User: The target is bacterial 5-hydroxyisourate hydrolase: MSHVTTHILDAALGAPARDVPVRLEAASDPGRTSWTTVAEGRTNSDGRVPDLGPDQLSAGYYRVVFDTGAYFAATGQKGFYPEVSIVFDLAEEDQHYHVPLLLSPFAYSTYRGS

The starting nanobody, numbered sequentially along its chain, is: EVQLVESGGGLVQPGGSLRLSCAASGFTFSSYHMSWVRQAPGKGLEWIGVILTGGLAFYNPSLKSLVTISRDNSKNTLYLQMNSLRAEDTATYYCARNADKDDISPLSEGSIWGQGTTVTVSS

All structures and binding effects here are computational predictions, not experimental measurements.

What do the binder mutations V50F, I104Y, S105Q and S108W do together?

Expert: Predicted affinity decreases sharply. In the starting binder's CDR3 loop, Ile104 rests against target Leu9, Leu102 and Tyr111, while Ser105 hydrogen-bonds to the backbone of target Gly14. Binder Val50 and Ser108 only graze the surface. All four replacements are larger, so crowding is plausible, but the mutant has no reliable pose to show it.

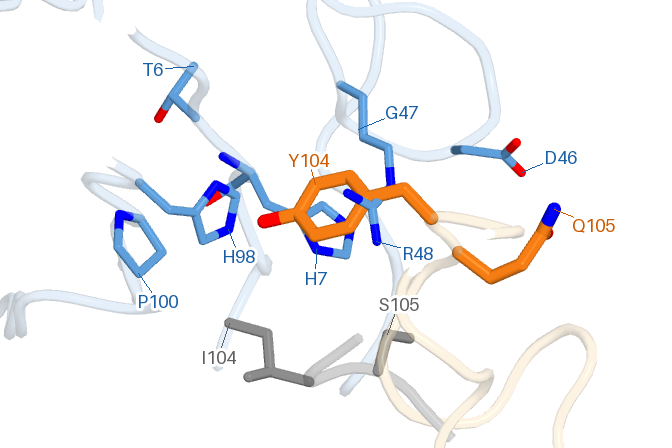
I104Y and S105Q overlaid on the earlier pose near target His7, Asp46 and Arg48, with old side chains gray, new ones orange and target residues blue. Only one of the repeated predictions is pictured each time, with dashes for its possible hydrogen bonds; the description keeps to bonds found in a majority of the models.

User: What about V50L, F58L, L107Y and S108L?

Expert: There is a large decrease in predicted affinity, and the binder's placement becomes uncertain. Its CDR2 residue Phe58 originally lies against target Leu102, Ser109 and Tyr111, and its CDR3 residue Leu107 against target Gly14 and Ala15. Removing one ring and adding another could disturb both patches.

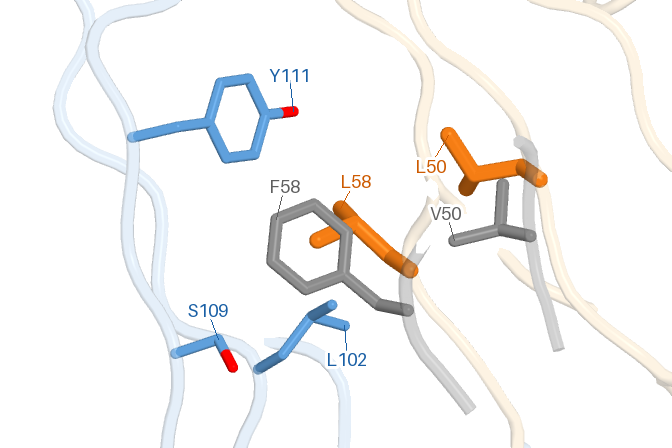
F58L and V50L beside target Leu102, Ser109 and Tyr111.

User: How does the mutant with F58V, S105W, P106K and L107I fare?

Expert: Its predicted affinity decreases greatly. The binder gives up the Phe58 ring, the Ser105 hydroxyl and Pro106, which brushes target Gly14 and may stiffen CDR3. The new contacts are unresolved, and no single mutation can be blamed.

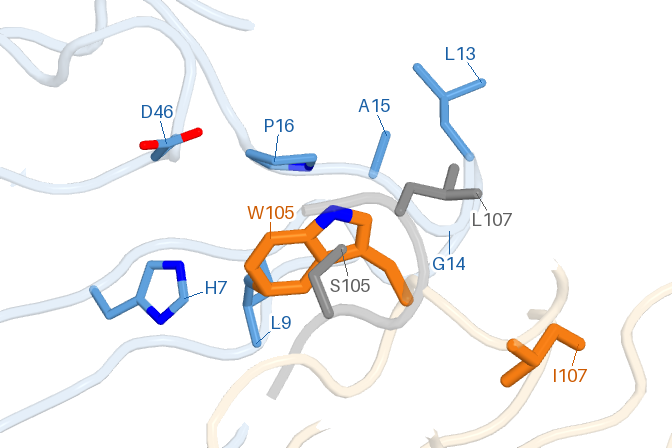
S105W and L107I near target Leu9, Gly14, Ala15 and Pro16.

User: And H33M, I104W, P106T and L107Q?

Expert: Predicted affinity decreases steeply, with no dependable pose. Binder His33, in CDR1, only skims target Tyr111. In CDR3, tryptophan may overfill Ile104's hydrophobic site, while polar glutamine may poorly replace leucine against target Gly14 and Ala15.

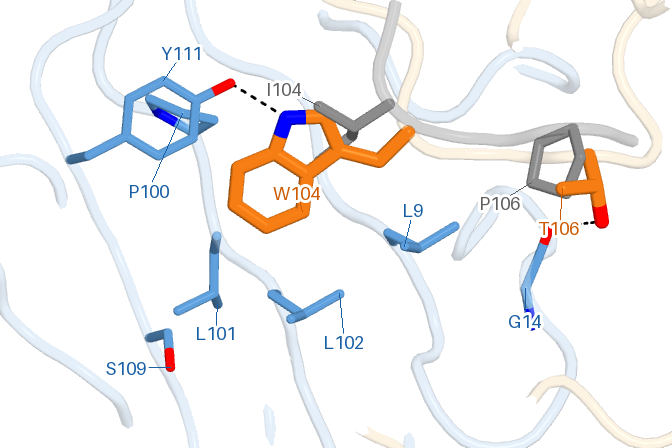
I104W and P106T with target Leu9, Gly14, Leu102 and Tyr111.

User: What does L107I do alone?

Expert: It decreases predicted affinity. Binder Leu107 covers target Gly14 and Ala15, small residues that allow a close approach to the backbone. Isoleucine is similarly hydrophobic but branches nearer its own backbone, so shape probably matters here, although its contacts cannot be assigned.

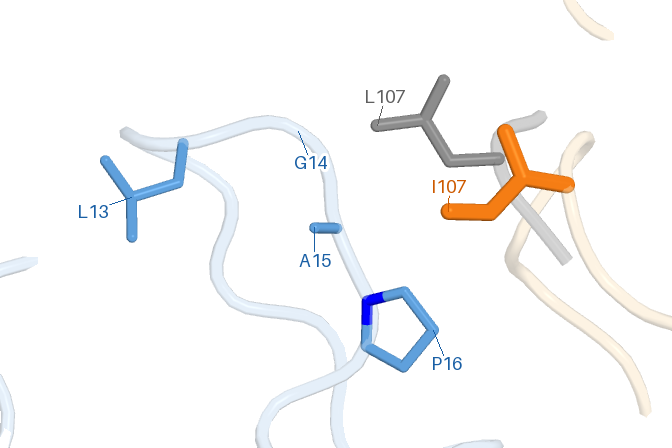
L107I beside target Leu13, Gly14, Ala15 and Pro16.

User: And S105I alone?

Expert: Predicted affinity decreases here too. Binder Ser105 sits against target Pro16 and hydrogen-bonds to the target's Gly14 backbone. Isoleucine's side chain cannot make that bond and needs more room, a likely explanation even without a trustworthy mutant structure.

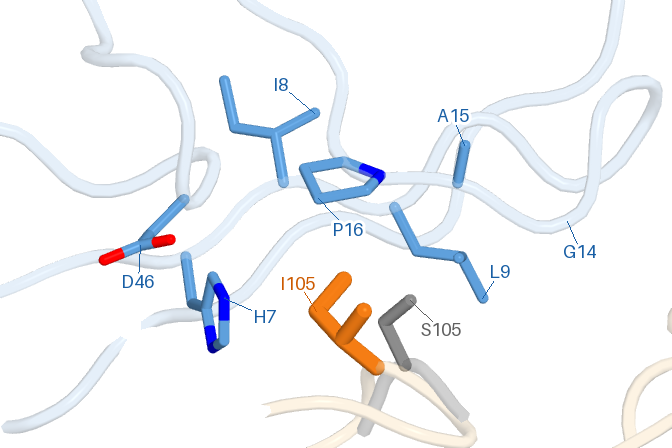
S105I near target Leu9, Gly14, Ala15 and Pro16.

User: What happens with F58S, I104W, S105E and S108L?

Expert: They bring a large decrease in predicted affinity and leave the pose unsettled. Serine probably cannot cover the target's Leu102 and Tyr111 as binder Phe58 does. In CDR3, tryptophan adds bulk, and glutamate puts a charge where serine meets the target backbone. Any of these could contribute.

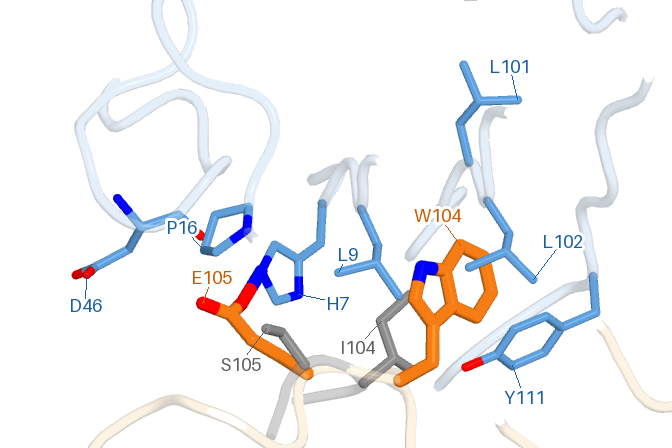
I104W and S105E among target Leu9, Pro16, Asp46 and Leu102.

User: What about N98I, D102L, D103N and S108A?

Expert: Predicted affinity increases greatly, and this mutant becomes the working design, carrying all four CDR3 mutations forward. Binder Asp102 only grazes target His7, Arg48 and His98, whereas the new leucine lies against His98 and hydrogen-bonds to it through its own backbone.

At binder position 103, asparagine gives up aspartate's salt bridge to target Arg48. It stays against target His7 and gains hydrogen bonds to that histidine and to the side chain and backbone of target Asp46. Removing negative charge near Asp46 may help, though this mutant does not isolate the effect. Binder position 98 has no steady contact before or after, and position 108 merely shifts a faint contact from target Pro16 to Asp46.

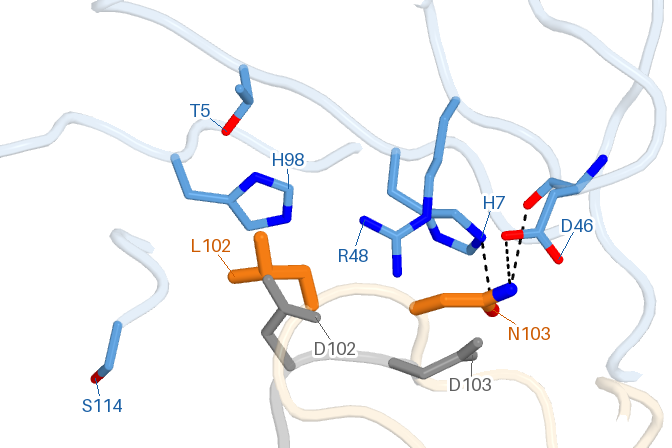
D102L and D103N with target His7, Asp46, Arg48 and His98.

User: On that working design, what do F58V, L102Y, I104V and S105W do?

Expert: They decrease predicted affinity sharply, and no clear pose emerges. The smaller valines may loosen the packing of binder Phe58 and Ile104 around target Leu102. The new aromatic side chains may also disturb the hydrogen bonds to target His98 and Gly14.

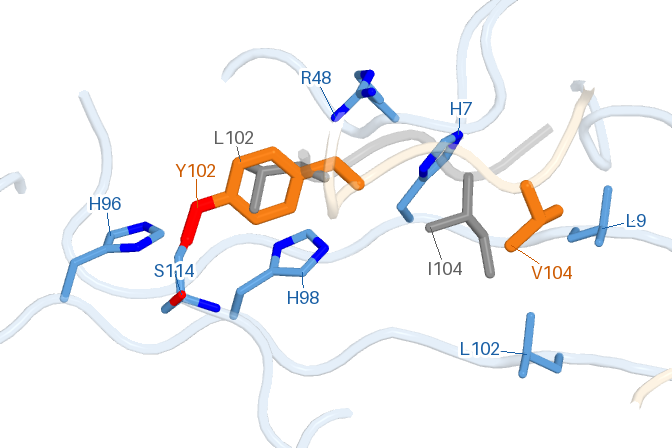
Binder mutations L102Y and I104V near target His7, Leu9, His98 and Leu102.

User: How about F58T, L102H, N103Q and L107H?

Expert: A steep decrease in predicted affinity follows. More polar side chains replace the binder's hydrophobic contacts with target Tyr111, His98 and Ala15. Glutamine keeps binder Asn103's amide but may overreach target His7 and Asp46; the pose is too uncertain to tell.

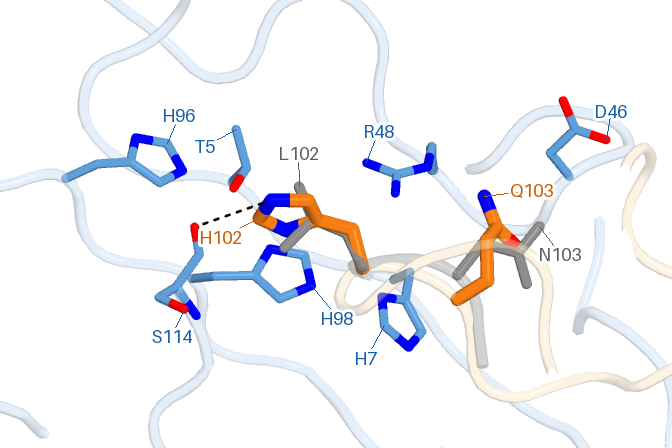
L102H and N103Q beside target His7, Asp46, Arg48 and His98.

User: What does S105F do by itself?

Expert: Predicted affinity decreases greatly, and the mutant cannot be placed reliably. Like isoleucine, phenylalanine lacks a hydroxyl for the backbone of target Gly14 and adds bulk beside target Pro16. Both single mutations suggest that this site suits a small hydrogen-bonding residue.

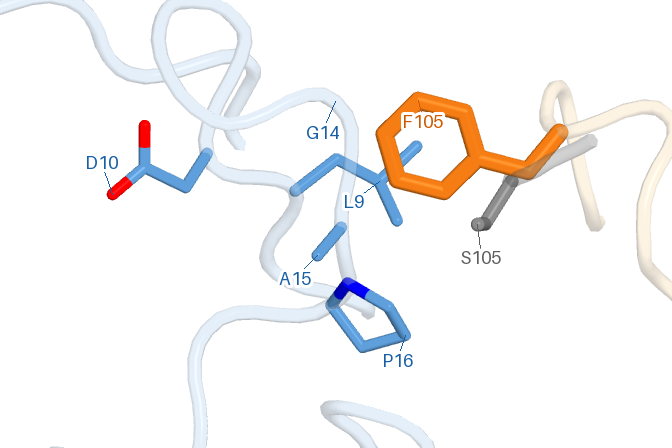
S105F near target Leu9, Gly14, Ala15 and Pro16.

User: And F58K, L102M, N103Y and P106D?

Expert: This mutant shows a large decrease in predicted affinity, with its contacts undetermined. Charges replace binder Phe58 and Pro106, which in the working design meet uncharged surface around target Leu102 and Gly14, respectively. Tyrosine may also be too large to reproduce asparagine's bonds to target His7 and Asp46.

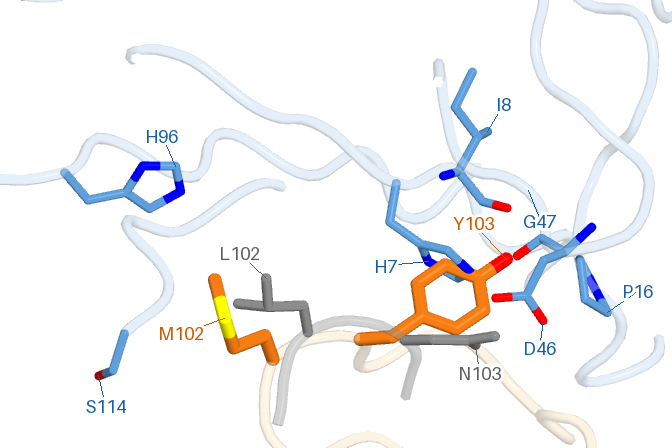
L102M and N103Y overlaid on the earlier pose near target His7, Asp46 and His96.

User: What about N103D, which restores the starting residue?

Expert: Predicted affinity decreases sharply. Binder Asp103 still touches and hydrogen-bonds to target His7, and it regains the salt bridge with target Arg48, but the bonds to target Asp46 disappear. This isolates the value of Asn103 in the working design. Its neutral amide can donate hydrogen bonds, whereas aspartate's carboxylate cannot and probably repels Asp46. The salt bridge apparently does not repay that cost.

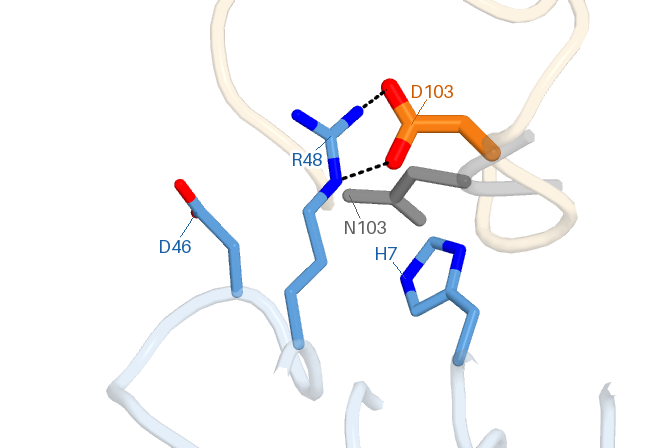
N103D with target His7, Asp46 and Arg48.

User: What does the binder mutation L102Q do?

Expert: It increases predicted affinity and joins the working design. Like leucine, glutamine lies against target His98, but it adds hydrogen bonds to target Thr5 and Arg48, and its backbone bond moves from target His98 to His7. A long, neutral amide seems to suit this polar patch well enough to offset a loss next door: binder Asn103 no longer bonds to the side chain of target Asp46, though it still holds that residue's backbone.

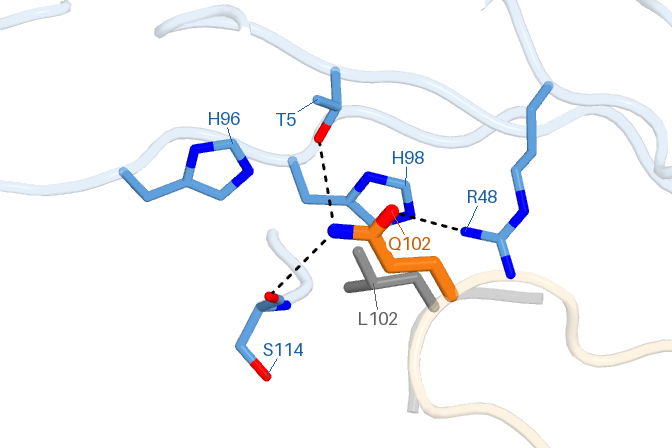
L102Q beside target Thr5, Arg48 and His98.

User: How do L56Q, D100G, I104Q and S105R fare?

Expert: Predicted affinity decreases greatly, without a credible pose. Binder Leu56, in CDR2, hardly reaches target Tyr111, but glycine removes binder Asp100's salt bridge to target Arg48. Glutamine puts a polar group at the position facing target Leu9 and Leu102, and arginine replaces the compact serine beside target Gly14. Their separate costs are unknown.

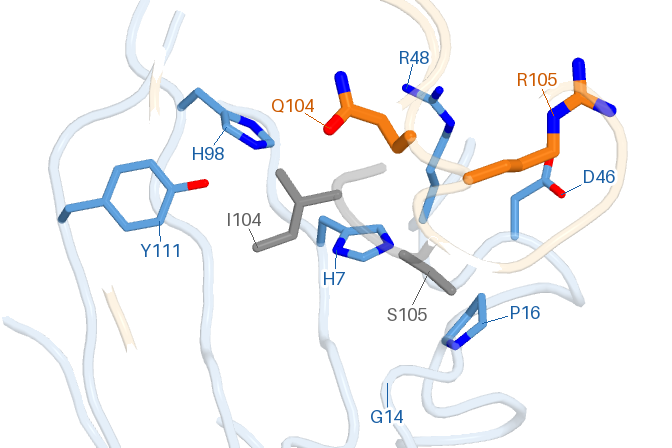
I104Q and S105R overlaid on the earlier pose near target His7, Gly14, Asp46 and Arg48.

User: And N103Y, S105M, P106S and L107S?

Expert: The decrease in predicted affinity is large. These mutations replace the binder's amide beside target His7 and Asp46, along with the segment that follows target Gly14, Ala15 and Pro16. Hydrogen bonding and loop shape may both suffer, although the new arrangement is unclear.

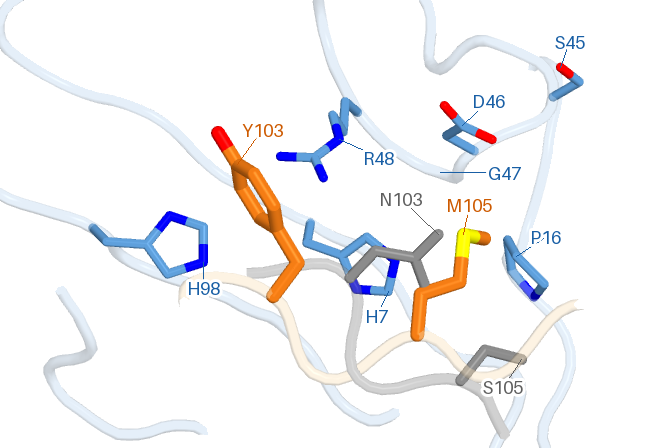
N103Y and S105M overlaid on the earlier pose near target His7, Pro16 and Asp46.

User: Which design is best overall, and what does this target want from a binder?

Expert: The best is the working design with N98I, D102Q, D103N and S108A relative to the start, a large increase in predicted affinity with a confidently modelled interface: EVQLVESGGGLVQPGGSLRLSCAASGFTFSSYHMSWVRQAPGKGLEWIGVILTGGLAFYNPSLKSLVTISRDNSKNTLYLQMNSLRAEDTATYYCARIADKQNISPLAEGSIWGQGTTVTVSS

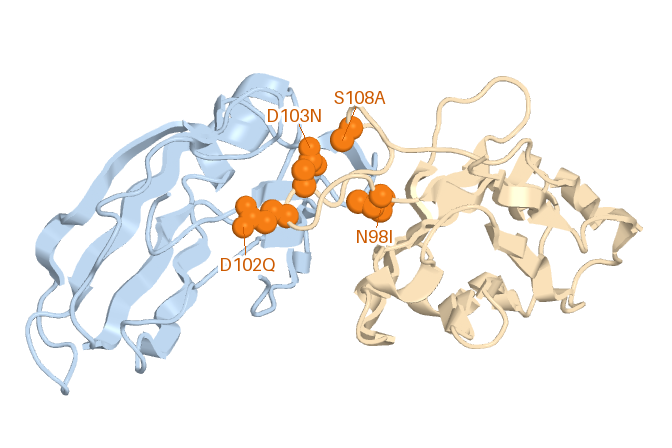
The whole final complex, with the target pale blue, the binder pale orange and side chains that differ from the start as orange spheres.

The predictions favor neutral amides at the target's polar patch, a preference supported by single mutations: binder Gln102 for target Thr5, Arg48 and His98, and binder Asn103 for target His7 and Asp46. Binder Asp100 supplies the salt bridge to target Arg48. Along target Gly14 to Pro16, they favor the binder's small, hydrogen-bonding Ser105 and leucine over isoleucine at 107, with Pro106 packed between them.

Hydrophobic side chains carry much of the remaining modelled interface. Binder Phe58 and Ile104 meet at target Leu102, and binder Leu52 touches target Tyr111. From the framework, Trp47 covers target Leu9 and the adjoining loop, and Pro61 meets target Ser104 and Ala107. The case for keeping these is less direct, since none is mutated alone.

The predictions argue against aspartate at binder position 103, bulky residues at 105, and replacing several established packing contacts at once.